User: The target is the bacterial phosphatase NudJ.

Target sequence: MTGWRPTVAAIIERNGRFLVVEETDGVHPERVFNQPAGHVDPGETMLEAVVRETMEETGLPFTPRAFLGVYHLKAKNGRDYLRSAFIGTVPEGREPAPRDPVILACHWLTREEINARPRSSVVVACIDDYLAGTRYPLSVVEHVFSDR

Starting antibody Fv, each chain numbered sequentially: VH: DVQLQESGPSLVKPSQTLSLTCSVTGDSFSSNVWSWIRKFPGNRLEYMGYVSYNGYTEYNPSLKSRISITRDTSKNQYYLDLNSVTTEDTATYYCANLDEGYWGQGTLVTVSA VL: DIVLTQSPATLSVTPGNSVSLSCRASQSVKALLHWYQQKSHESPRLLIKYGSERVSGIPSRFRGRGRGTRFRLSINSVETEDFGMYFCQQDRNDIATFGGGTKLEIK

The predicted pose of the binder on its target:
């Protein structure tokens, strides 16, 4: 991979609140909010990745329902992230709890609460596009394995 | 294709500033993270810090009070300044772009009275 | 800091035999672990990205596996050109860290 980092993110809304994780960058002590998110592993589809990352970071099974979009994040560290954001649901009646000890906490927060300390501007951008009604069928995301 | 080359003094006296230059050919800073890494005697590698395409920097906390990494995009170069060196700063210094797997040849810097 | 512990420190092997090198992280790095080779008097060379993705031009005898805290680099049928140092590196954090290295040497 020539400097691009393929990532996925889960947009999970319930009654005006979004499921987010609280984390640090591992260098600075500031705690920030992000969607459940992470890299697509080698050999993994984007849908498999977003389900896996949500389970690791929140302890909840994620059901993708729609595609939100692709976001090119040029991070402060100079890396290019290709973030594919998926809209979906988790089961009701279960409290989130991270299985990955790097994740400090999980929360159901409003857009305004998230905007107080977002990991990056893409976190709020995803929420704003969701609130504006942006949705695509999951079928627009295809995994094609070519032998030519 | 892309090449990185370190240059600078091979001997620095204690308490002085170690200053190195990395020259980059075959690429530009507009889309990359450019790092300094050092290898101590005994083969231990330490990531020192980086400068990003827009001049943003992050430094290893162990060096934060002594280190500065800067760039000059017109010369396609970036620089390491390490202040107040001691003999424990003796190492081979590399410039690198780890995401792309680009490394310079390394330059041995000895800190000795 | 995420500490990477490599083992063994030195591995002696006869060419033609296969070896496995270990890297253990003090906390999960997910798949954000990469492997480098450094031969004497050469700069490090990136072999494997993201735990298992071989870099273009790297021979298929090099295989990486692992996720989370435990990673392995396997070299099937070691060739004389493979001797040297091997390092793992993580970049889950904004400041990367390296393992202490494994020296692969001829038996």
């Amino acid at each position: 991979m020539t400097g691009w980092r393929p990532t996925v993110a889960a947009i999970i809304e319930r009654n005006g609140r979004f499921l987010v994780v609280e984390e640090t960058d591992g260098v600075h002590p500031e705690r920030v909010f992000n969607q459940p998110a992470g890299h697509v592993d080698p050999g993994e589809t984007m849908l498999e990745a977003v389900v896996r990352e949500t389970m690791e970071e929140t302890g909840l099974p994620f059901t993708p329902r729609a595609f939100l979009g692709v976001y090119h994040l040029k991070a402060k560290n100079g890396r290019d992230y290709l973030r594919s954001a998926f809209i979906g649901t988790v089961p009701e009646g279960r409290e989130p709890a991270p299985r990955d000890p790097v994740i400090l906490a999980c929360h159901w927060l409003t857009r305004e609460e998230i905007n107080a300390r977002p990991r990056s501007s893409v976190v709020v951008a995803c929420i704003d596009d969701y609130l504006a009604g942006t949705r695509y069928p999951l079928s627009v995301v295809e995994h094609v394995f070519s032998d030519r | 294709d892309v090449q990185l080359q370190e240059s600078g003094p091979s001997l620095v006296k204690p308490s002085q500033t170690l200053s190195l230059t990395c020259s980059v050919t075959g690429d530009s800073f507009s889309s990359n993270v450019w790092s300094w890494i050092r290898k101590f005697p005994g083969n231990r590698l330490e990531y020192m810090g980086y400068v990003s395409y827009n001049g943003y920097t992050e430094y290893n906390p162990s060096l934060k009070s002594r280190i500065s990494i800067t760039r000059d995009t017109s010369k396609n170069q970036y620089y390491l300044d390490l202040n107040s060196v001691t003999t424990e700063d003796t190492a081979t210094y590399y410039c690198a772009n780890l995401d792309e797997g680009y490394w310079g040849q390394g330059t041995l810097v000895t800190v000795s009275a | 800091d995420i500490v990477l512990t490599q083992s063994p420190a030195t591995l002696s092997v006869t060419p033609g035999n296969s070896v496995s090198l270990s890297c253990r992280a003090s906390q999960s790095v997910k798949a954000l672990l990469h492997w480098y080779q450094q031969k004497s008097h050469e700069s490090p060379r990136l072999l494997i990205k993201y735990g298992s993705e071989r870099v273009s031009g790297i021979p298929s005898r090099f295989r990486g596996r692992g996720r989370g805290t435990r990673f392995r680099l396997s070299i099937n049928s070691v060739e004389t050109e493979d001797f040297g140092m091997y390092f793992c590196q993580q970049d889950r954090n904004d400041i990367a860290t390296f393992g202490g290295g494994t020296k692969l040497e001829i038996k």

Expert: All the structures and binding effects here are predicted by computation, not measured.

User: The first step puts phenylalanine in place of light-chain Leu32, which rests against target His39. Should this mutation be avoided?

Expert: Yes, predicted binding drops sharply, and the starting design remains the reference. No reliable bound structure emerges, so any reason is a guess, but the rigid ring may not fit where leucine does.

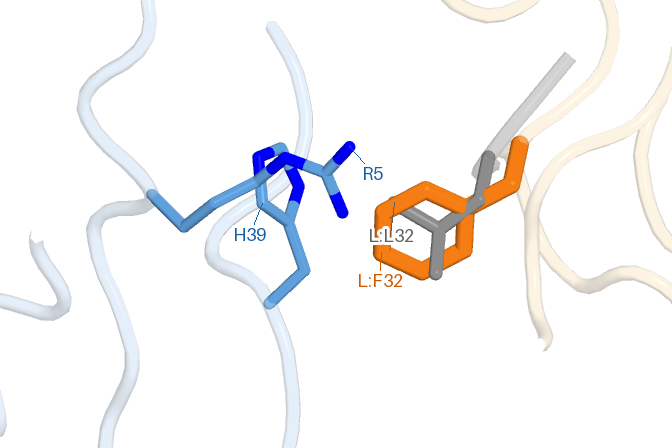
Phenylalanine in place of light-chain Leu32, near target Arg5 and His39, with the old side chain gray, the new one orange and target residues blue. Only one of the repeated predictions is pictured each time, with dashes for its possible hydrogen bonds; the description keeps to bonds found in a majority of the models.

User: Take histidine in place of light-chain Ala31, which grazes target Asp41, with arginine in place of light-chain Leu32, beside target His39. Is binding enhanced?

Expert: No, it is predicted to be greatly diminished, so the reference stands. The complex is again too uncertain to read. Both side chains grow and may crowd the site, but their effects cannot be separated.

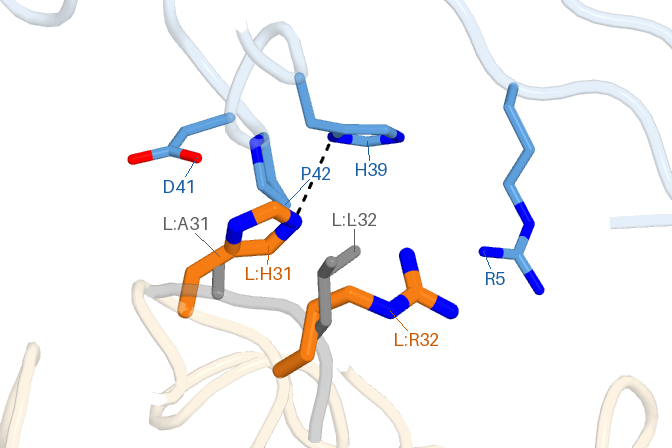
Histidine and arginine in place of light-chain Ala31 and Leu32, near target Arg5, His39, Asp41 and Pro42.

User: Heavy-chain Tyr53 lies against target Lys74 and Gly78, while light-chain Ser28 just brushes target Asp100 and Val102. Does tryptophan in place of Tyr53, with phenylalanine in place of Ser28, impair binding?

Expert: No, the pair improves predicted binding and joins the reference. The tryptophan finds no lasting contact, while the phenylalanine settles against target Glu56 and Asp100. That added packing could explain the gain, though neither mutation is tested alone.

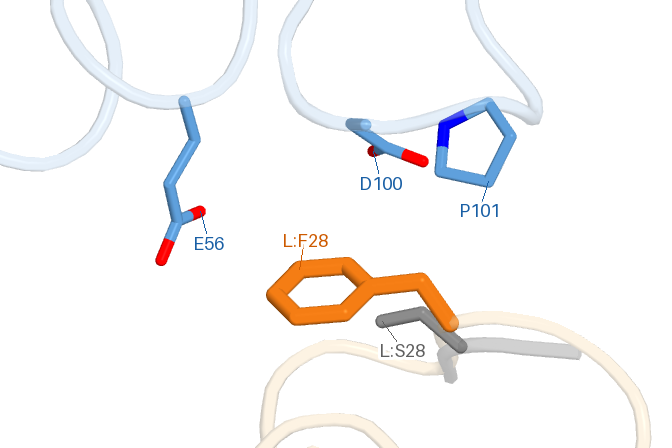
Phenylalanine in place of light-chain Ser28, near target Glu56, Asp100 and Pro101.

User: Light-chain Ile95 sits against target Val27. Should phenylalanine in its place be avoided?

Expert: Yes, modelled binding falls, and isoleucine stays. The ring hardly reaches Val27, and new packing elsewhere, on target Gly78 and Asp25, does not compensate. A branched aliphatic side chain probably fits the valine better.

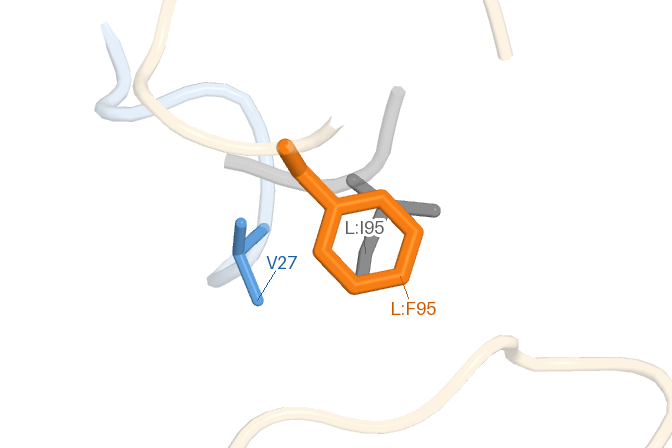
Phenylalanine in place of light-chain Ile95, near target Val27.

User: In the reference, heavy-chain Val33 touches target Arg79, and heavy-chain Trp53 has no stable partner. Is binding enhanced by serine in place of Val33 and tyrosine in place of Trp53?

Expert: Yes, it is predicted to be enhanced, and both are carried forward. Ser33 hydrogen-bonds to the backbone of target Asn77, Tyr53 regains target Lys74 and Gly78, and heavy-chain Ser52 adds a bond to the Gly78 backbone. Together they seem to fit this target loop more closely.

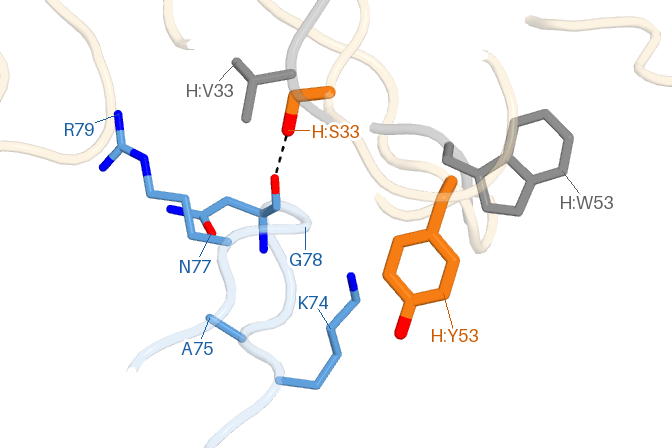
Serine and tyrosine in place of heavy-chain Val33 and Trp53, near target Lys74, Asn77, Gly78 and Arg79.

User: Light-chain Asp91 forms salt bridges with target Arg5 and Arg79. Does glutamate in its place impair binding, when combined with lysine in place of heavy-chain Tyr53, the ring on target Lys74 and Gly78?

Expert: Yes, predicted binding is severely impaired, and neither is kept. Glu91 bridges only to Arg5, Lys53 makes no sustained contact, and heavy-chain Ser52 loses its bond to Gly78. Glutamate may be too long to engage both arginines, and lysine may be repelled by Lys74. Either could contribute.

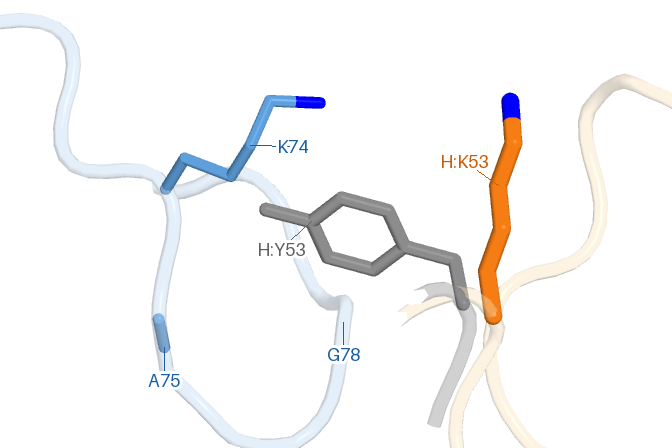
Lysine in place of heavy-chain Tyr53, near target Lys74, Ala75 and Gly78.

User: Heavy-chain Glu100 touches target Thr2. Light-chain Arg92 pairs with target Asp100 and leans on Val102. Should glycine in place of Glu100, with methionine in place of Arg92, be avoided?

Expert: Yes, computed binding drops, so the reference holds. Glycine only skims Thr2, and methionine only skims Val102. Nearby light-chain residues gain some packing, apparently too little to offset these losses and the missing salt bridge.

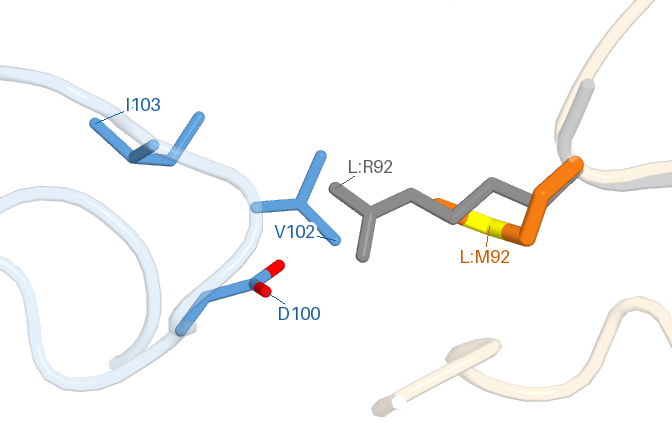
Methionine in place of light-chain Arg92, near target Asp100, Val102 and Ile103.

User: Heavy-chain Ser31 hydrogen-bonds through its backbone to target Lys74. Is binding enhanced by glutamate in its place?

Expert: No, predicted binding is essentially unaltered, and serine stays. The backbone bond persists and no salt bridge to the lysine appears, which suggests the side chain matters little here.

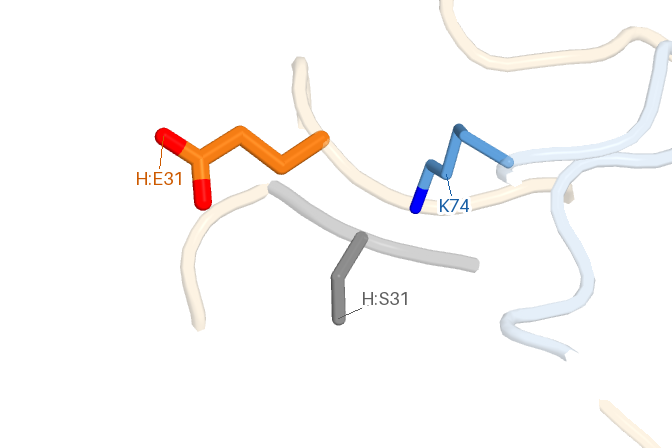
Glutamate in place of heavy-chain Ser31, near target Lys74.

User: Does valine in place of light-chain Asp91, the partner of target Arg5 and Arg79, impair binding?

Expert: Yes, it is predicted to impair binding greatly and is discarded. There is no trustworthy complex to inspect, but valine cannot form salt bridges and would presumably leave both arginines short of a counter-charge.

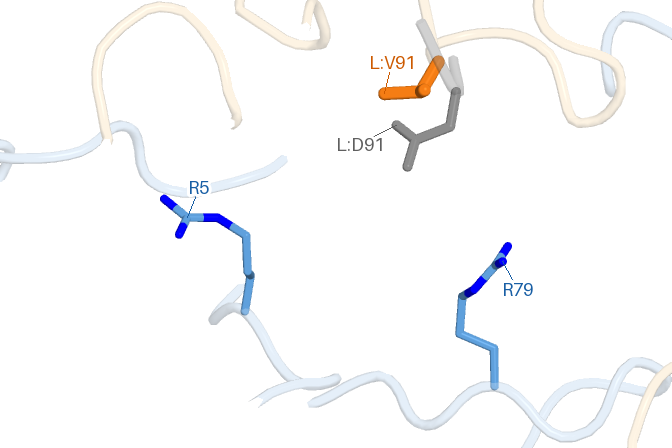
Valine in place of light-chain Asp91, near target Arg5 and Arg79.

User: Heavy-chain Ser33 bonds to the backbone of target Asn77. Heavy-chain Ser52 touches that residue and bonds to the backbones of target Lys76 and Gly78. Should valine in place of Ser33, with asparagine in place of Ser52, be avoided?

Expert: Yes, predicted binding declines, and both serines remain. Valine rests on Gly78 but has no hydroxyl to offer. Asparagine keeps the Lys76 and Asn77 contacts but loses the Gly78 bond. Small hydroxyl side chains may suit this exposed backbone best, though the pair leaves each one's share unclear.

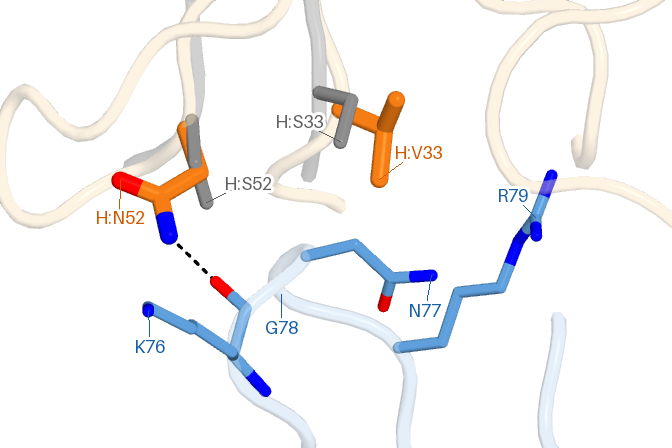
Valine and asparagine in place of heavy-chain Ser33 and Ser52, near target Lys76, Asn77, Gly78 and Arg79.

User: Is binding enhanced by leucine alone in place of light-chain Arg92, which contacts target Asp100 and Val102?

Expert: No, modelled binding is diminished, and arginine stays. Like methionine, leucine gives up the salt bridge and scarcely meets Val102, while other contacts shift both ways. With only one mutation, this is firmer evidence that the position favors arginine's charge and reach.

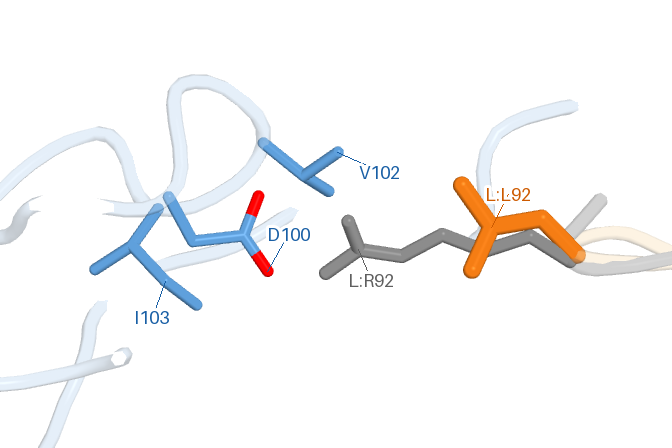
Leucine in place of light-chain Arg92, near target Asp100, Val102 and Ile103.

User: Light-chain Asn93 lies against target Gly26. Does phenylalanine in its place impair binding?

Expert: No, it improves predicted binding and enters the reference. The ring keeps the Gly26 contact and also reaches target Val102, probably burying more nonpolar surface than asparagine can.

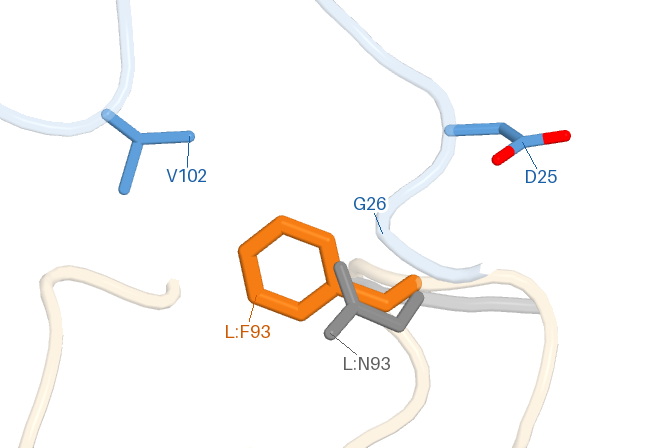
Phenylalanine in place of light-chain Asn93, near target Asp25, Gly26 and Val102.

User: Light-chain Lys30 bonds to the backbone of target Ala37, packs against target Glu53, and forms salt bridges with that glutamate and target Glu57. Should arginine in its place be avoided?

Expert: Yes, predicted binding drops steeply, so lysine is retained. Arginine keeps the hydrogen bond and salt bridges, losing only the packing on Glu53. The contacts do not explain so large a fall, although the broader guanidinium group may fit poorly.

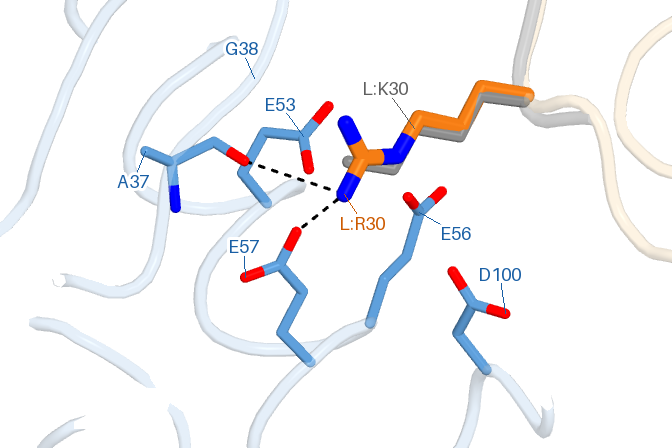
Arginine in place of light-chain Lys30, near target Ala37, Glu53 and Glu57.

User: Heavy-chain Ser52 contacts target Lys76 and Asn77, and light-chain Asp91 bridges target Arg5 and Arg79. Is binding enhanced by isoleucine in place of Ser52 with tryptophan in place of Asp91?

Expert: No, it is predicted to be much diminished, and the reference is unchanged. No dependable binding arrangement appears. Both mutations put hydrophobic bulk at polar contacts, and given the valine result, losing Asp91 might be enough by itself.

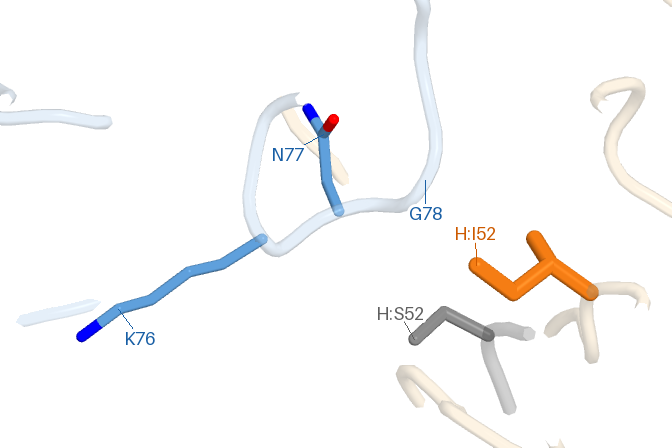
Isoleucine in place of heavy-chain Ser52, near target Lys76, Asn77 and Gly78.

User: In the current reference, heavy-chain Asn32 grazes target Lys74 and Gly78, and heavy-chain Ser33 only grazes target Asn77. Does lysine in place of Asn32, with aspartate in place of Ser33, impair binding?

Expert: Yes, computed binding suffers heavily, and neither is adopted. Asp33 gains a salt bridge to target Arg79, while Lys32 just brushes target Thr2. However, heavy-chain Tyr50 and Ser52 lose Asn77, and Ser52 loses its bond to target Lys76. The target loop seems to shift, at a cost the new contacts do not repay.

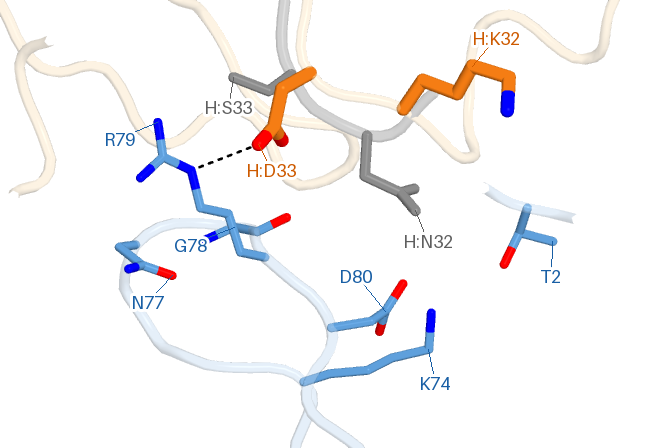
Lysine and aspartate in place of heavy-chain Asn32 and Ser33, near target Thr2, Lys74, Asn77, Gly78 and Arg79.

User: Light-chain Lys49, in the framework, hardly meets target Met1, while light-chain Phe93 covers target Gly26 and Val102. Should tryptophan in place of Lys49, with asparagine in place of Phe93, be avoided?

Expert: Yes, predicted binding drops, and the reference stands. Tryptophan packs against Met1, but asparagine holds only Gly26. Losing Val102 is the likely cost, consistent with the earlier single mutation at position 93.

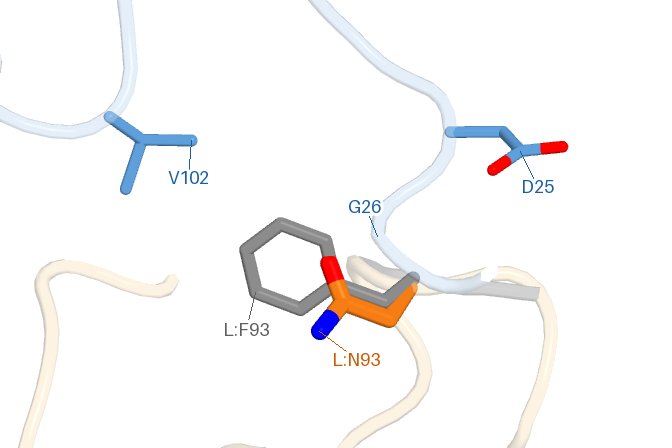
Asparagine in place of light-chain Phe93, near target Asp25, Gly26 and Val102.

User: Which design is best overall?

Expert: The one with serine in place of heavy-chain Val33 and phenylalanine in place of both light-chain Ser28 and Asn93. It is predicted to bind far better than the start, with a confidently modelled interface.

Its sequence is: VH: DVQLQESGPSLVKPSQTLSLTCSVTGDSFSSNSWSWIRKFPGNRLEYMGYVSYNGYTEYNPSLKSRISITRDTSKNQYYLDLNSVTTEDTATYYCANLDEGYWGQGTLVTVSA VL: DIVLTQSPATLSVTPGNSVSLSCRASQFVKALLHWYQQKSHESPRLLIKYGSERVSGIPSRFRGRGRGTRFRLSINSVETEDFGMYFCQQDRFDIATFGGGTKLEIK

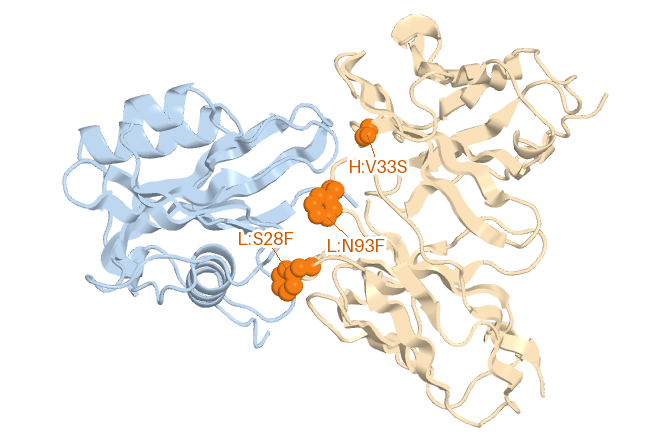
The final complex, with the target pale blue, the binder pale orange and the side chains that differ from the start as orange spheres.

User: What does this target want from a binder?

Expert: The predictions favor closely fitted charges on the light chain: Asp91 for target Arg5 and Arg79, Lys30 for target Glu53 and Glu57, and Arg92 for target Asp100. Heavy-chain Asp99 and light-chain Arg67 also form salt bridges, but are untested.

Around these, they favor light-chain Phe93 over target Gly26 and Val102, and probably light-chain Phe28 against target Glu56 and Asp100. Light-chain Leu32 and Ile95 appear best left aliphatic, against target His39 and Val27. The target stretch from Lys74 to Gly78 seems to prefer small serines at heavy-chain 33 and 52 and tyrosine at 53, though that evidence comes from paired mutations.

They argue against removing the light-chain charges at 91 and 92, enlarging light-chain Leu32 or Ile95, and assuming that a swap preserving charge, such as arginine in place of Lys30, is harmless.